Reshaping a nanobody against a bacterial molybdopterin oxidoreductase

The target is a bacterial molybdopterin oxidoreductase, or possibly one domain of it. The site combines an exposed loop, the face of a helix and neighbouring stretches rich in charged residues. The binder is a nanobody of 123 residues.

Target sequence: MNGQFTCVVCPTGCVVNAEWNETELLSTDHAQCKLSWDYVRGEIFDPRRTVTTTVRVDDGDLPLVSVKSDPPVPKRTVFEVMQHLSHVVVKAPVNIGDIVVTNVLDTGSNIVATKRIQRKV

Starting nanobody: QVQLVETGGGLVQAGGSLRLSCVASGGLSNTKFVGWFRQAPGKERDFVAGISLSSSITYYQDSVKGRFTISRDNAKNTVYLQMNSLKPEDTAVYYCKAVVEDEDDEDKDYQVWGRGTLVTVSS

Co-folded model of the target and the binder:
């Protein structure tokens, strides 16, 4: 397997060419830089993203609540998670930290509220 | 697009603390990595600390390990650099950088820099 990465420790953001197999990073153009190596290895074997968006609220004093994924979801799932959340409706009241979706799309991550929404009077 | 604004710089005595903030307008959804760099007068811009937003793994230059802590607040689209036990050698302009995945070309990243914030550590 081969791929290109941005060198995160370089101010110019050089391209790093890397080679890996199913279990380990074999080589990079920046092999002498431990931070660059560790970053590339982390991105190959555990690429994750925090999803931050809004979901619809039924019977709330506001129509939407902000949510996030916790922990981050796999990068490959981000688009599907966003699409799934566009159809989710949660019933007021909502408190900060409430789990809106448990184990979203089998990612091992929850979708949690980051804002309080009270019930409509 | 993503724009970065750094705050929290200033003058501090040696041994003191500062917290820098990097606020990302446009959000951090497609951002892979946020890093702090610093540039002292007459020196090159050097990596200080960073966080992978995909893995939450943090990275530190050896000279700041144990003194500086990077963290993020996803709800505020903000990355923080807590700087403790500051030394005169830490005097520099501190820059925030984001590495962002291009939505049109998932294999292509681009970089965004903030304008920088000055940190002066007096002895």
């Amino acid at each position: 397997m081969n791929g290109q990465f941005t060198c995160v420790v370089c101010p110019t953001g050089c391209v790093v060419n890397a080679e890996w197999n199913e279990t380990e990073l074999l080589s990079t153009d920046h092999a002498q830089c431990k931070l660059s190596w560790d970053y590339v290895r982390g991105e190959i074997f555990d690429p994750r993203r925090t999803v931050t968006t809004t979901v619809r609220v039924d019977d709330g004093d506001l129509p939407l609540v902000s949510v996030k994924s916790d922990p981050p979801v796999p990068k490959r799932t981000v688009f599907e998670v966003m699409q799934h959340l566009s159809h989710v409706v949660v019933k007021a009241p909502v408190n900060i930290g409430d789990i809106v979706v448990t184990n979203v799309l089998d990612t091992g991550s929850n979708i949690v509220a980051t804002k309080r929404i009270q019930r409509k009077v | 697009q993503v724009q970065l604004v750094e705050t929290g710089g200033g003058l501090v005595q040696a041994g003191g603390s500062l917290r820098l903030s990097c606020v990302a307008s446009g959000g951090l959804s497609n951002t892979k990595f946020v890093g702090w760099f610093r540039q002292a007068p007459g020196k090159e811009r050097d990596f200080v600390a960073g966080i992978s937003l995909s893995s939450s793994i943090t990275y530190y230059q050896d000279s700041v390990k144990g003194r500086f802590t990077i963290s993020r607040d996803n709800a505020k689209n903000t990355v923080y650099l807590q700087m403790n036990s500051l030394k005169p050698e830490d005097t520099a302009v501190y820059y925030c950088k984001a590495v962002v995945e291009d939505e049109d070309d998932e294999d292509k990243d681009y970089q965004v820099w903030g304008r920088g914030t000055l940190v002066t550590v007096s002895s």

Residues are numbered sequentially along each chain, not by an antibody scheme. The structures and outcomes here all come from computation, so read every effect on binding as a prediction rather than a measurement.

On the target, the loop carries V8, V9, C10 and P11, while L35 leads into a helix bearing D38, Y39 and E43. Elsewhere in the site lie the basic residues R48, R49, K68 and K75. The nanobody meets this surface with its three variable loops, CDR1 to CDR3, and part of its framework. Each step is compared with the parent sequence, meaning the best design up to that point.

The first step, S56G in CDR2, leaves the modelled interaction about as strong as before. The serine only grazes target P72, and the glycine has no lasting contact. Nearby, binder S55 gains a backbone hydrogen bond to target R48, while binder K32 and S54 stop resting against target R49 and R48, respectively. The change is not kept.

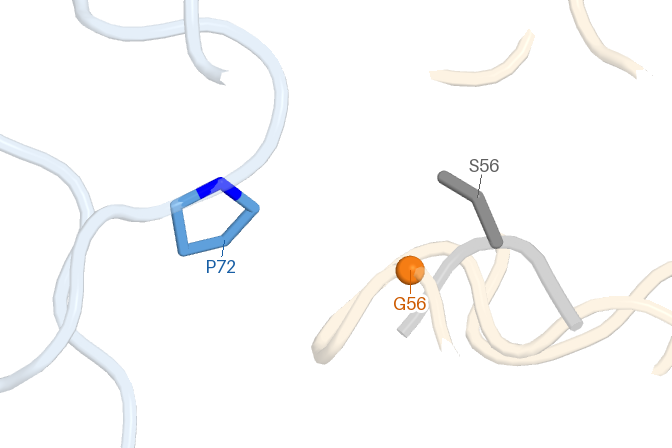
S56G beside target P72, with the old side chain in gray, the new residue in orange and the target in blue. Dashes in these pictures mark polar contacts in a single prediction; the discussion ignores those that don't recur across predictions.

Changing K32G and F33E together in CDR1 makes the modelled interaction far weaker. In the parent sequence, K32 lies against target R49 despite their shared positive charge, and F33 nestles against target V8 and Y39. The variant cannot be placed reliably on the target. Putting a carboxylate against a hydrophobic patch is a plausible cause, but its effect cannot be separated from that of the glycine. Both changes are dropped.

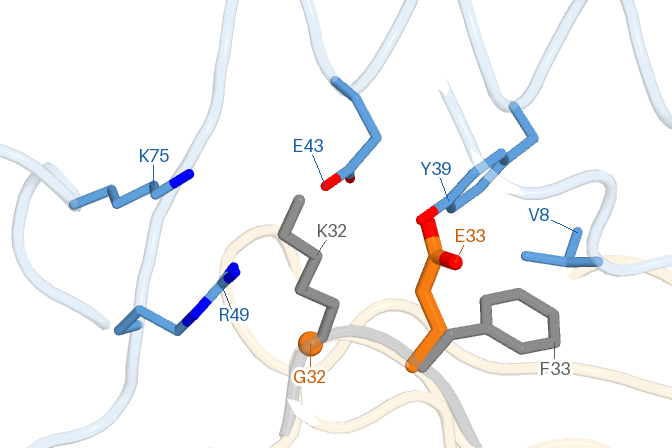
K32G and F33E laid onto the parent's pose, with target V8, Y39, E43, R49 and K75.

With D109T in CDR3, the design performs on a par with the parent sequence in silico. Threonine hydrogen-bonds to target T6 as aspartate does, suggesting that this contact needs no charge. The pose shifts, and binder K32 and R45 lose touch with target R49 and P11, respectively. D109 stays.

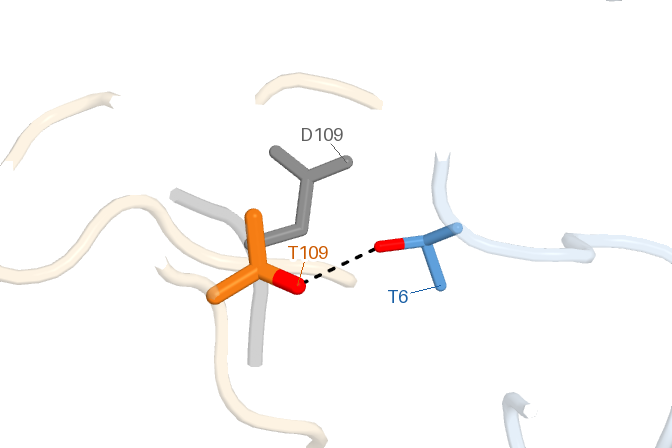
D109T next to target T6.

E106F, also in CDR3, makes no appreciable difference to the modelled interaction. The glutamate only brushes target K75, and the phenylalanine finds no stable partner, so its ring presumably has little to bury itself against. The salt bridge from binder E101 to target K75 also disappears, without evident cost. The parent sequence stands.

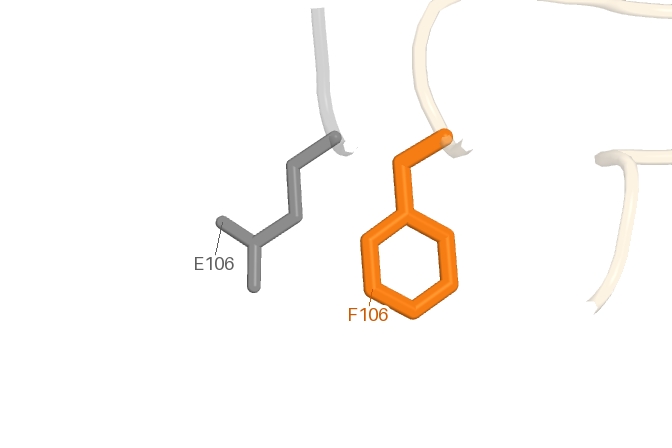
E106F, with no target residue near enough to be drawn.

Back in CDR1, F33L underperforms in silico. Phenylalanine sits against target V8 and Y39, whereas the leucine variant has no dependable pose from which to read contacts. Since leucine is also hydrophobic, the position seems to need something more specific, perhaps the broad, flat face of a ring. F33 is retained.

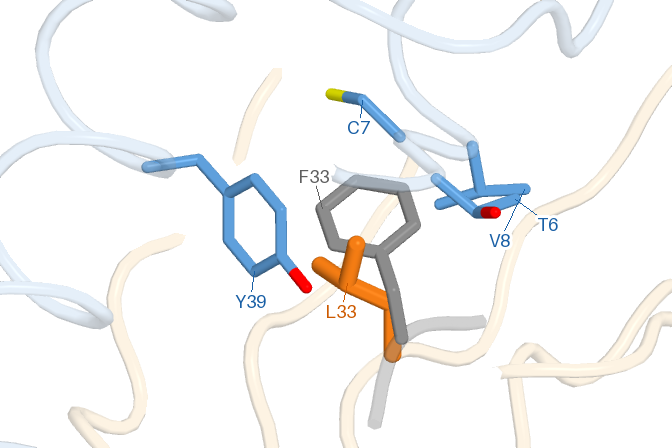
F33L among target T6, C7, V8 and Y39.

The next step, S56E, leaves the modelled interaction essentially unchanged. Serine skims target P72, and the longer glutamate makes only glancing contact with target T50 and P72. With both glycine and glutamate tolerated, position 56 looks peripheral, and it remains serine.

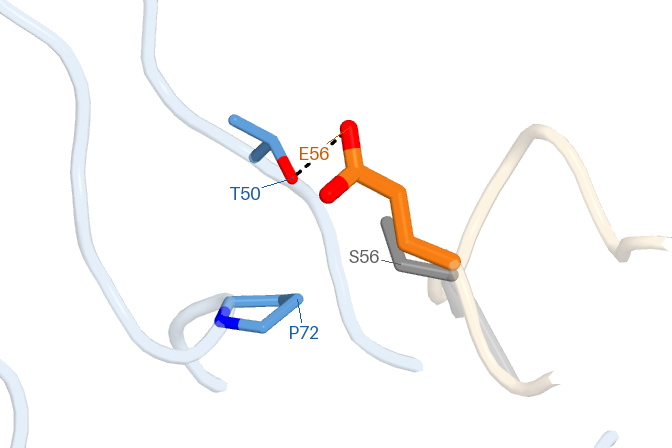
S56E near target T50 and P72, with the parent laid onto the new pose.

S54I in CDR2 comes out about level with the parent sequence in silico. The serine hydrogen-bonds to target E43 and the backbone of R48, and lies against P47 and R48. Isoleucine keeps only the packing against R48, and binder E101 loses its salt bridge to target K75. The contacts do not explain why this costs so little, although exposed hydrogen bonds often add little because water can replace them. The change is set aside.

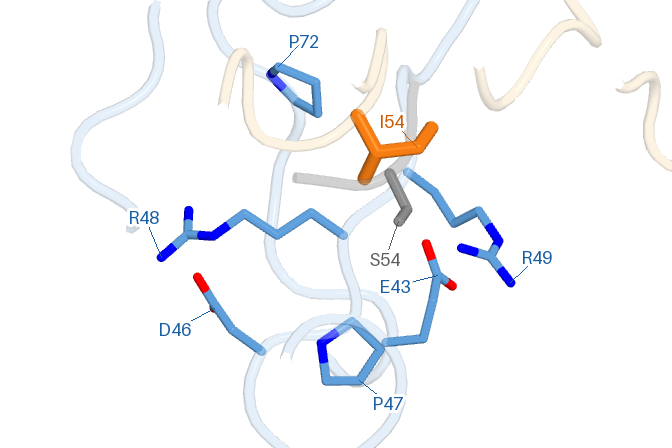
S54I with target E43, D46, P47, R48, R49 and P72.

With F33Q, the modelled interaction gets weaker. The ring that meets target V8 and Y39 gives way to a flexible, polar amide, and the variant's position on the target becomes uncertain. As with leucine, losing the aromatic surface is a likely reason. The parent sequence keeps F33.

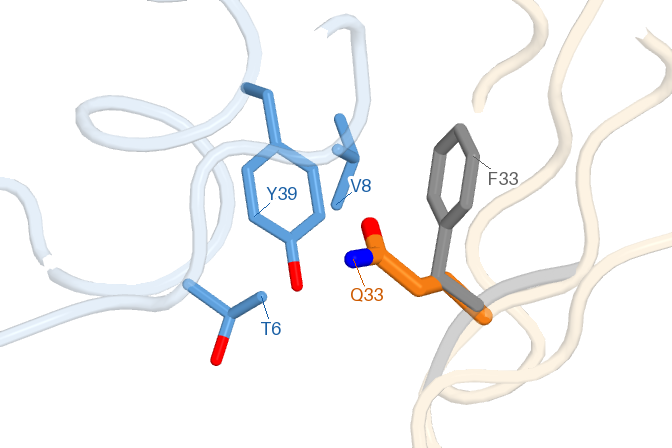
F33Q laid onto the parent's pose, near target T6, V8 and Y39.

The pair Y59K in CDR2 and Q111Y in CDR3 underperforms in silico. Before the changes, Y59 rests on target L35, D38 and Y39, and Q111 hydrogen-bonds to the backbone of target T12. Afterwards no trustworthy pose emerges. Lysine may suit the partly hydrophobic surface poorly, or tyrosine may fail to replace the glutamine's bond, but this step cannot distinguish the two. Neither is carried forward.

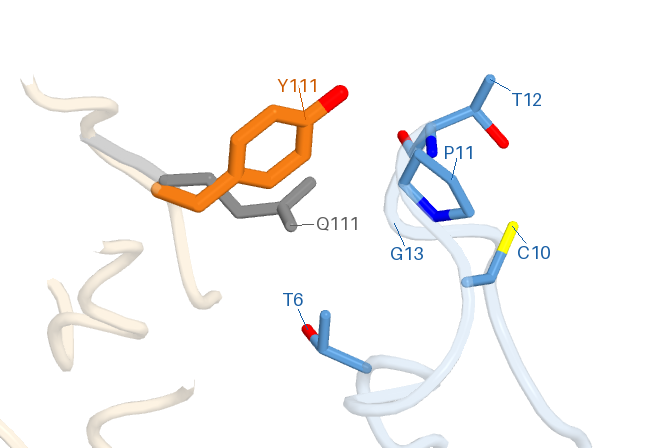
Q111Y laid onto the parent's pose, beside target T6, C10, P11, T12 and G13.

After T31S in CDR1, the modelled interaction holds roughly steady. Neither residue keeps in contact with the target, so the missing methyl group probably matters little. Binder S54 loses its packing against target R48, and binder E101 its bridge to target K75, again with no clear penalty. T31 remains.

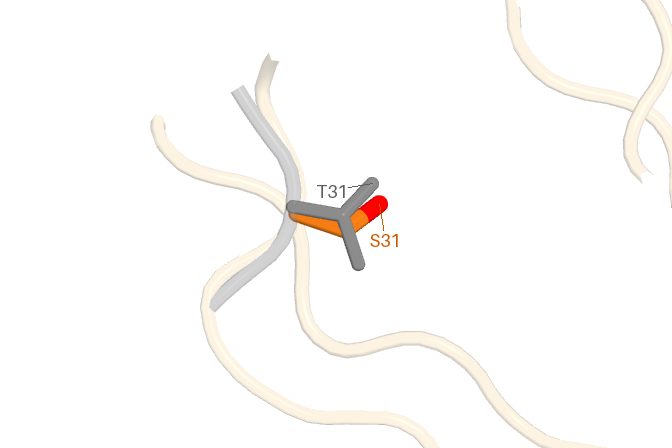
T31S with the parent laid onto the new pose and no target residue close enough to show.

S54A roughly matches the parent sequence in silico. Alanine, like isoleucine, gives up the serine's hydrogen bonds but still touches target R48. The pose moves, separating binder K32 from target R49 and binder Y59 from target L35. Both a small and a bulky replacement are tolerated, which suggests the hydroxyl is dispensable. The change is not adopted.

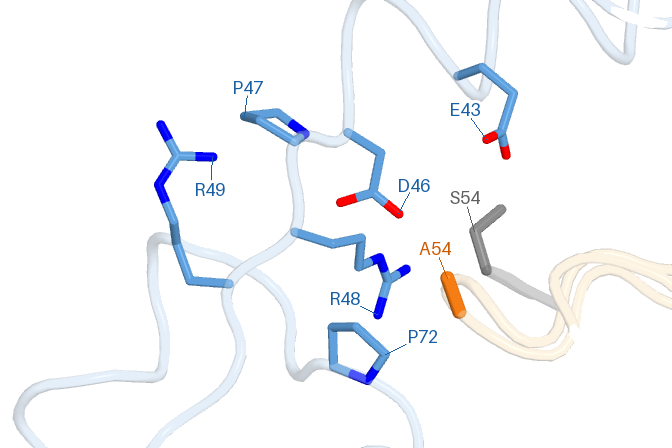
S54A with target E43, D46, P47, R48, R49 and P72.

Y59I in CDR2 makes the modelled interaction far stronger. Tyrosine lies across target L35, D38 and Y39, whereas isoleucine keeps L35 and reaches V9. Around it, binder I57 now meets target D38, and binder F47 loses contact with target L35. A compact, branched hydrocarbon probably fits the aliphatic surface of V9 and L35 more snugly than a long phenol can. This variant becomes the parent sequence.

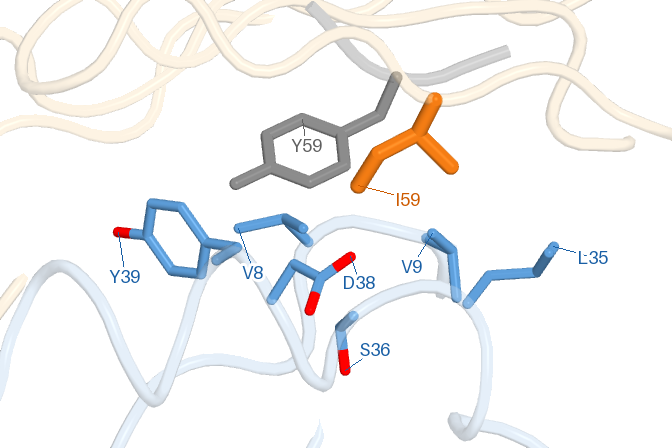
Y59I among target V8, V9, L35, S36, D38 and Y39.

Adding E101R in CDR3 gives a design that outperforms this new parent in silico. The glutamate forms salt bridges with target R49 and K75; the arginine instead lies against R49, close to a like charge. That alone would seem unfavorable, but the neighbours rearrange. Binder E106 gains a salt bridge to R49, and binder K32 moves away from it. Binder S29 also trades a hydrogen bond to target T52 for packing against T50. The benefit may come from this whole network, along with the ability of arginines to stack despite their charge. E101R joins Y59I in the parent sequence.

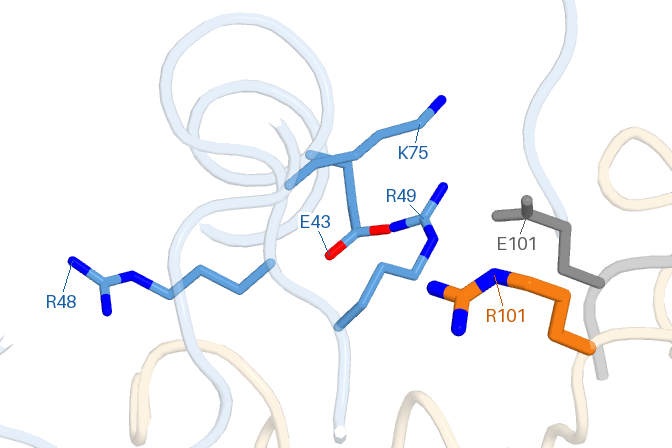
E101R with target E43, R48, R49 and K75.

When S29D in CDR1 and S55T in CDR2 are made together, the modelled interaction gets stronger. D29 keeps the serine's contact with target T50, adds T52 and forms a salt bridge with K68. S55 has no persistent partner, but T55 settles against target G42 and D46, while binder S54 loses its hydrogen bond to target E43. The new charge pair, the threonine's extra methyl group or both could account for the gain. Both changes are carried forward.

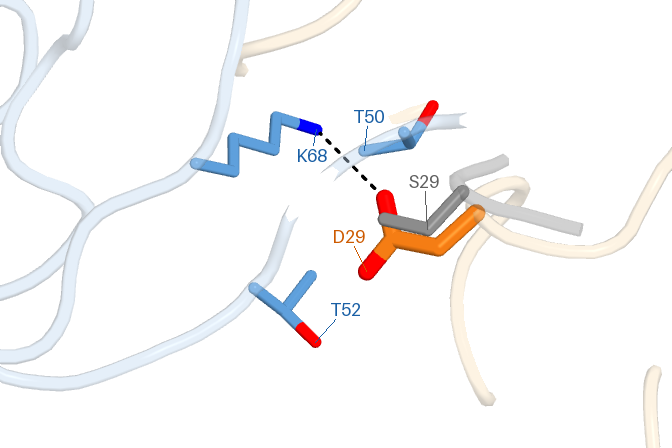
S29D beside target T50, T52 and K68.

On this background, F33M underperforms by a wide margin in silico. Methionine touches the same target residues as phenylalanine, V8 and Y39, so the contacts alone do not explain the drop. A flexible chain probably cannot reproduce the fit of a rigid ring, a reading that agrees with the leucine and glutamine results. F33 stays.

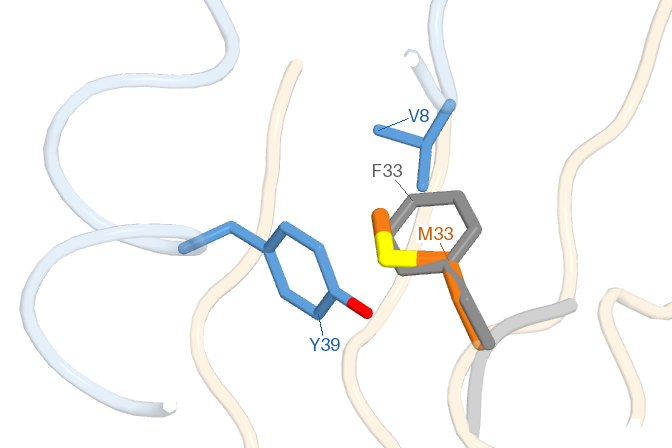
F33M against target V8 and Y39.

The best design overall carries S29D, S55T, Y59I and E101R. It far outperforms the starting nanobody in silico, and its interface is predicted with confidence.

Final nanobody: QVQLVETGGGLVQAGGSLRLSCVASGGLDNTKFVGWFRQAPGKERDFVAGISLSTSITIYQDSVKGRFTISRDNAKNTVYLQMNSLKPEDTAVYYCKAVVRDEDDEDKDYQVWGRGTLVTVSS

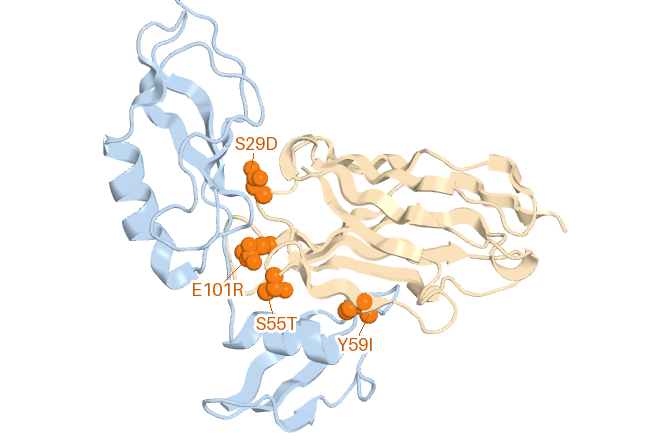
The whole final complex, with the target in pale blue, the binder in pale orange and the side chains that differ from the start as orange spheres.

Against this target, the predictions favor a hydrophobic centre with closely matched shapes: phenylalanine at binder position 33 against target V8 and Y39, and isoleucine at 59 against target V9 and L35. Binder F37, F47 and W113 cover the target loop from V9 to P11, and binder K97 hydrogen-bonds to the backbone of target C10, though no step tests these residues.

Around that centre, the predictions favor aspartate at 29, facing target K68, together with threonine at 55, against target G42 and D46. They also favor arginine at 101 alongside target R49, in a setting where binder E106 bridges target R49 and K75 and binder K32 pairs with target E43. Aspartate or threonine at 109 can supply the hydrogen bond to target T6. Positions 31, 54 and 56 tolerate the changes tried without benefiting. So does 106 in the starting design, but that may no longer hold once it forms its salt bridges.

The predictions argue most clearly against replacing the ring at 33, even with another hydrophobic side chain such as leucine or methionine. They also disfavor the combinations K32G with F33E and Y59K with Q111Y.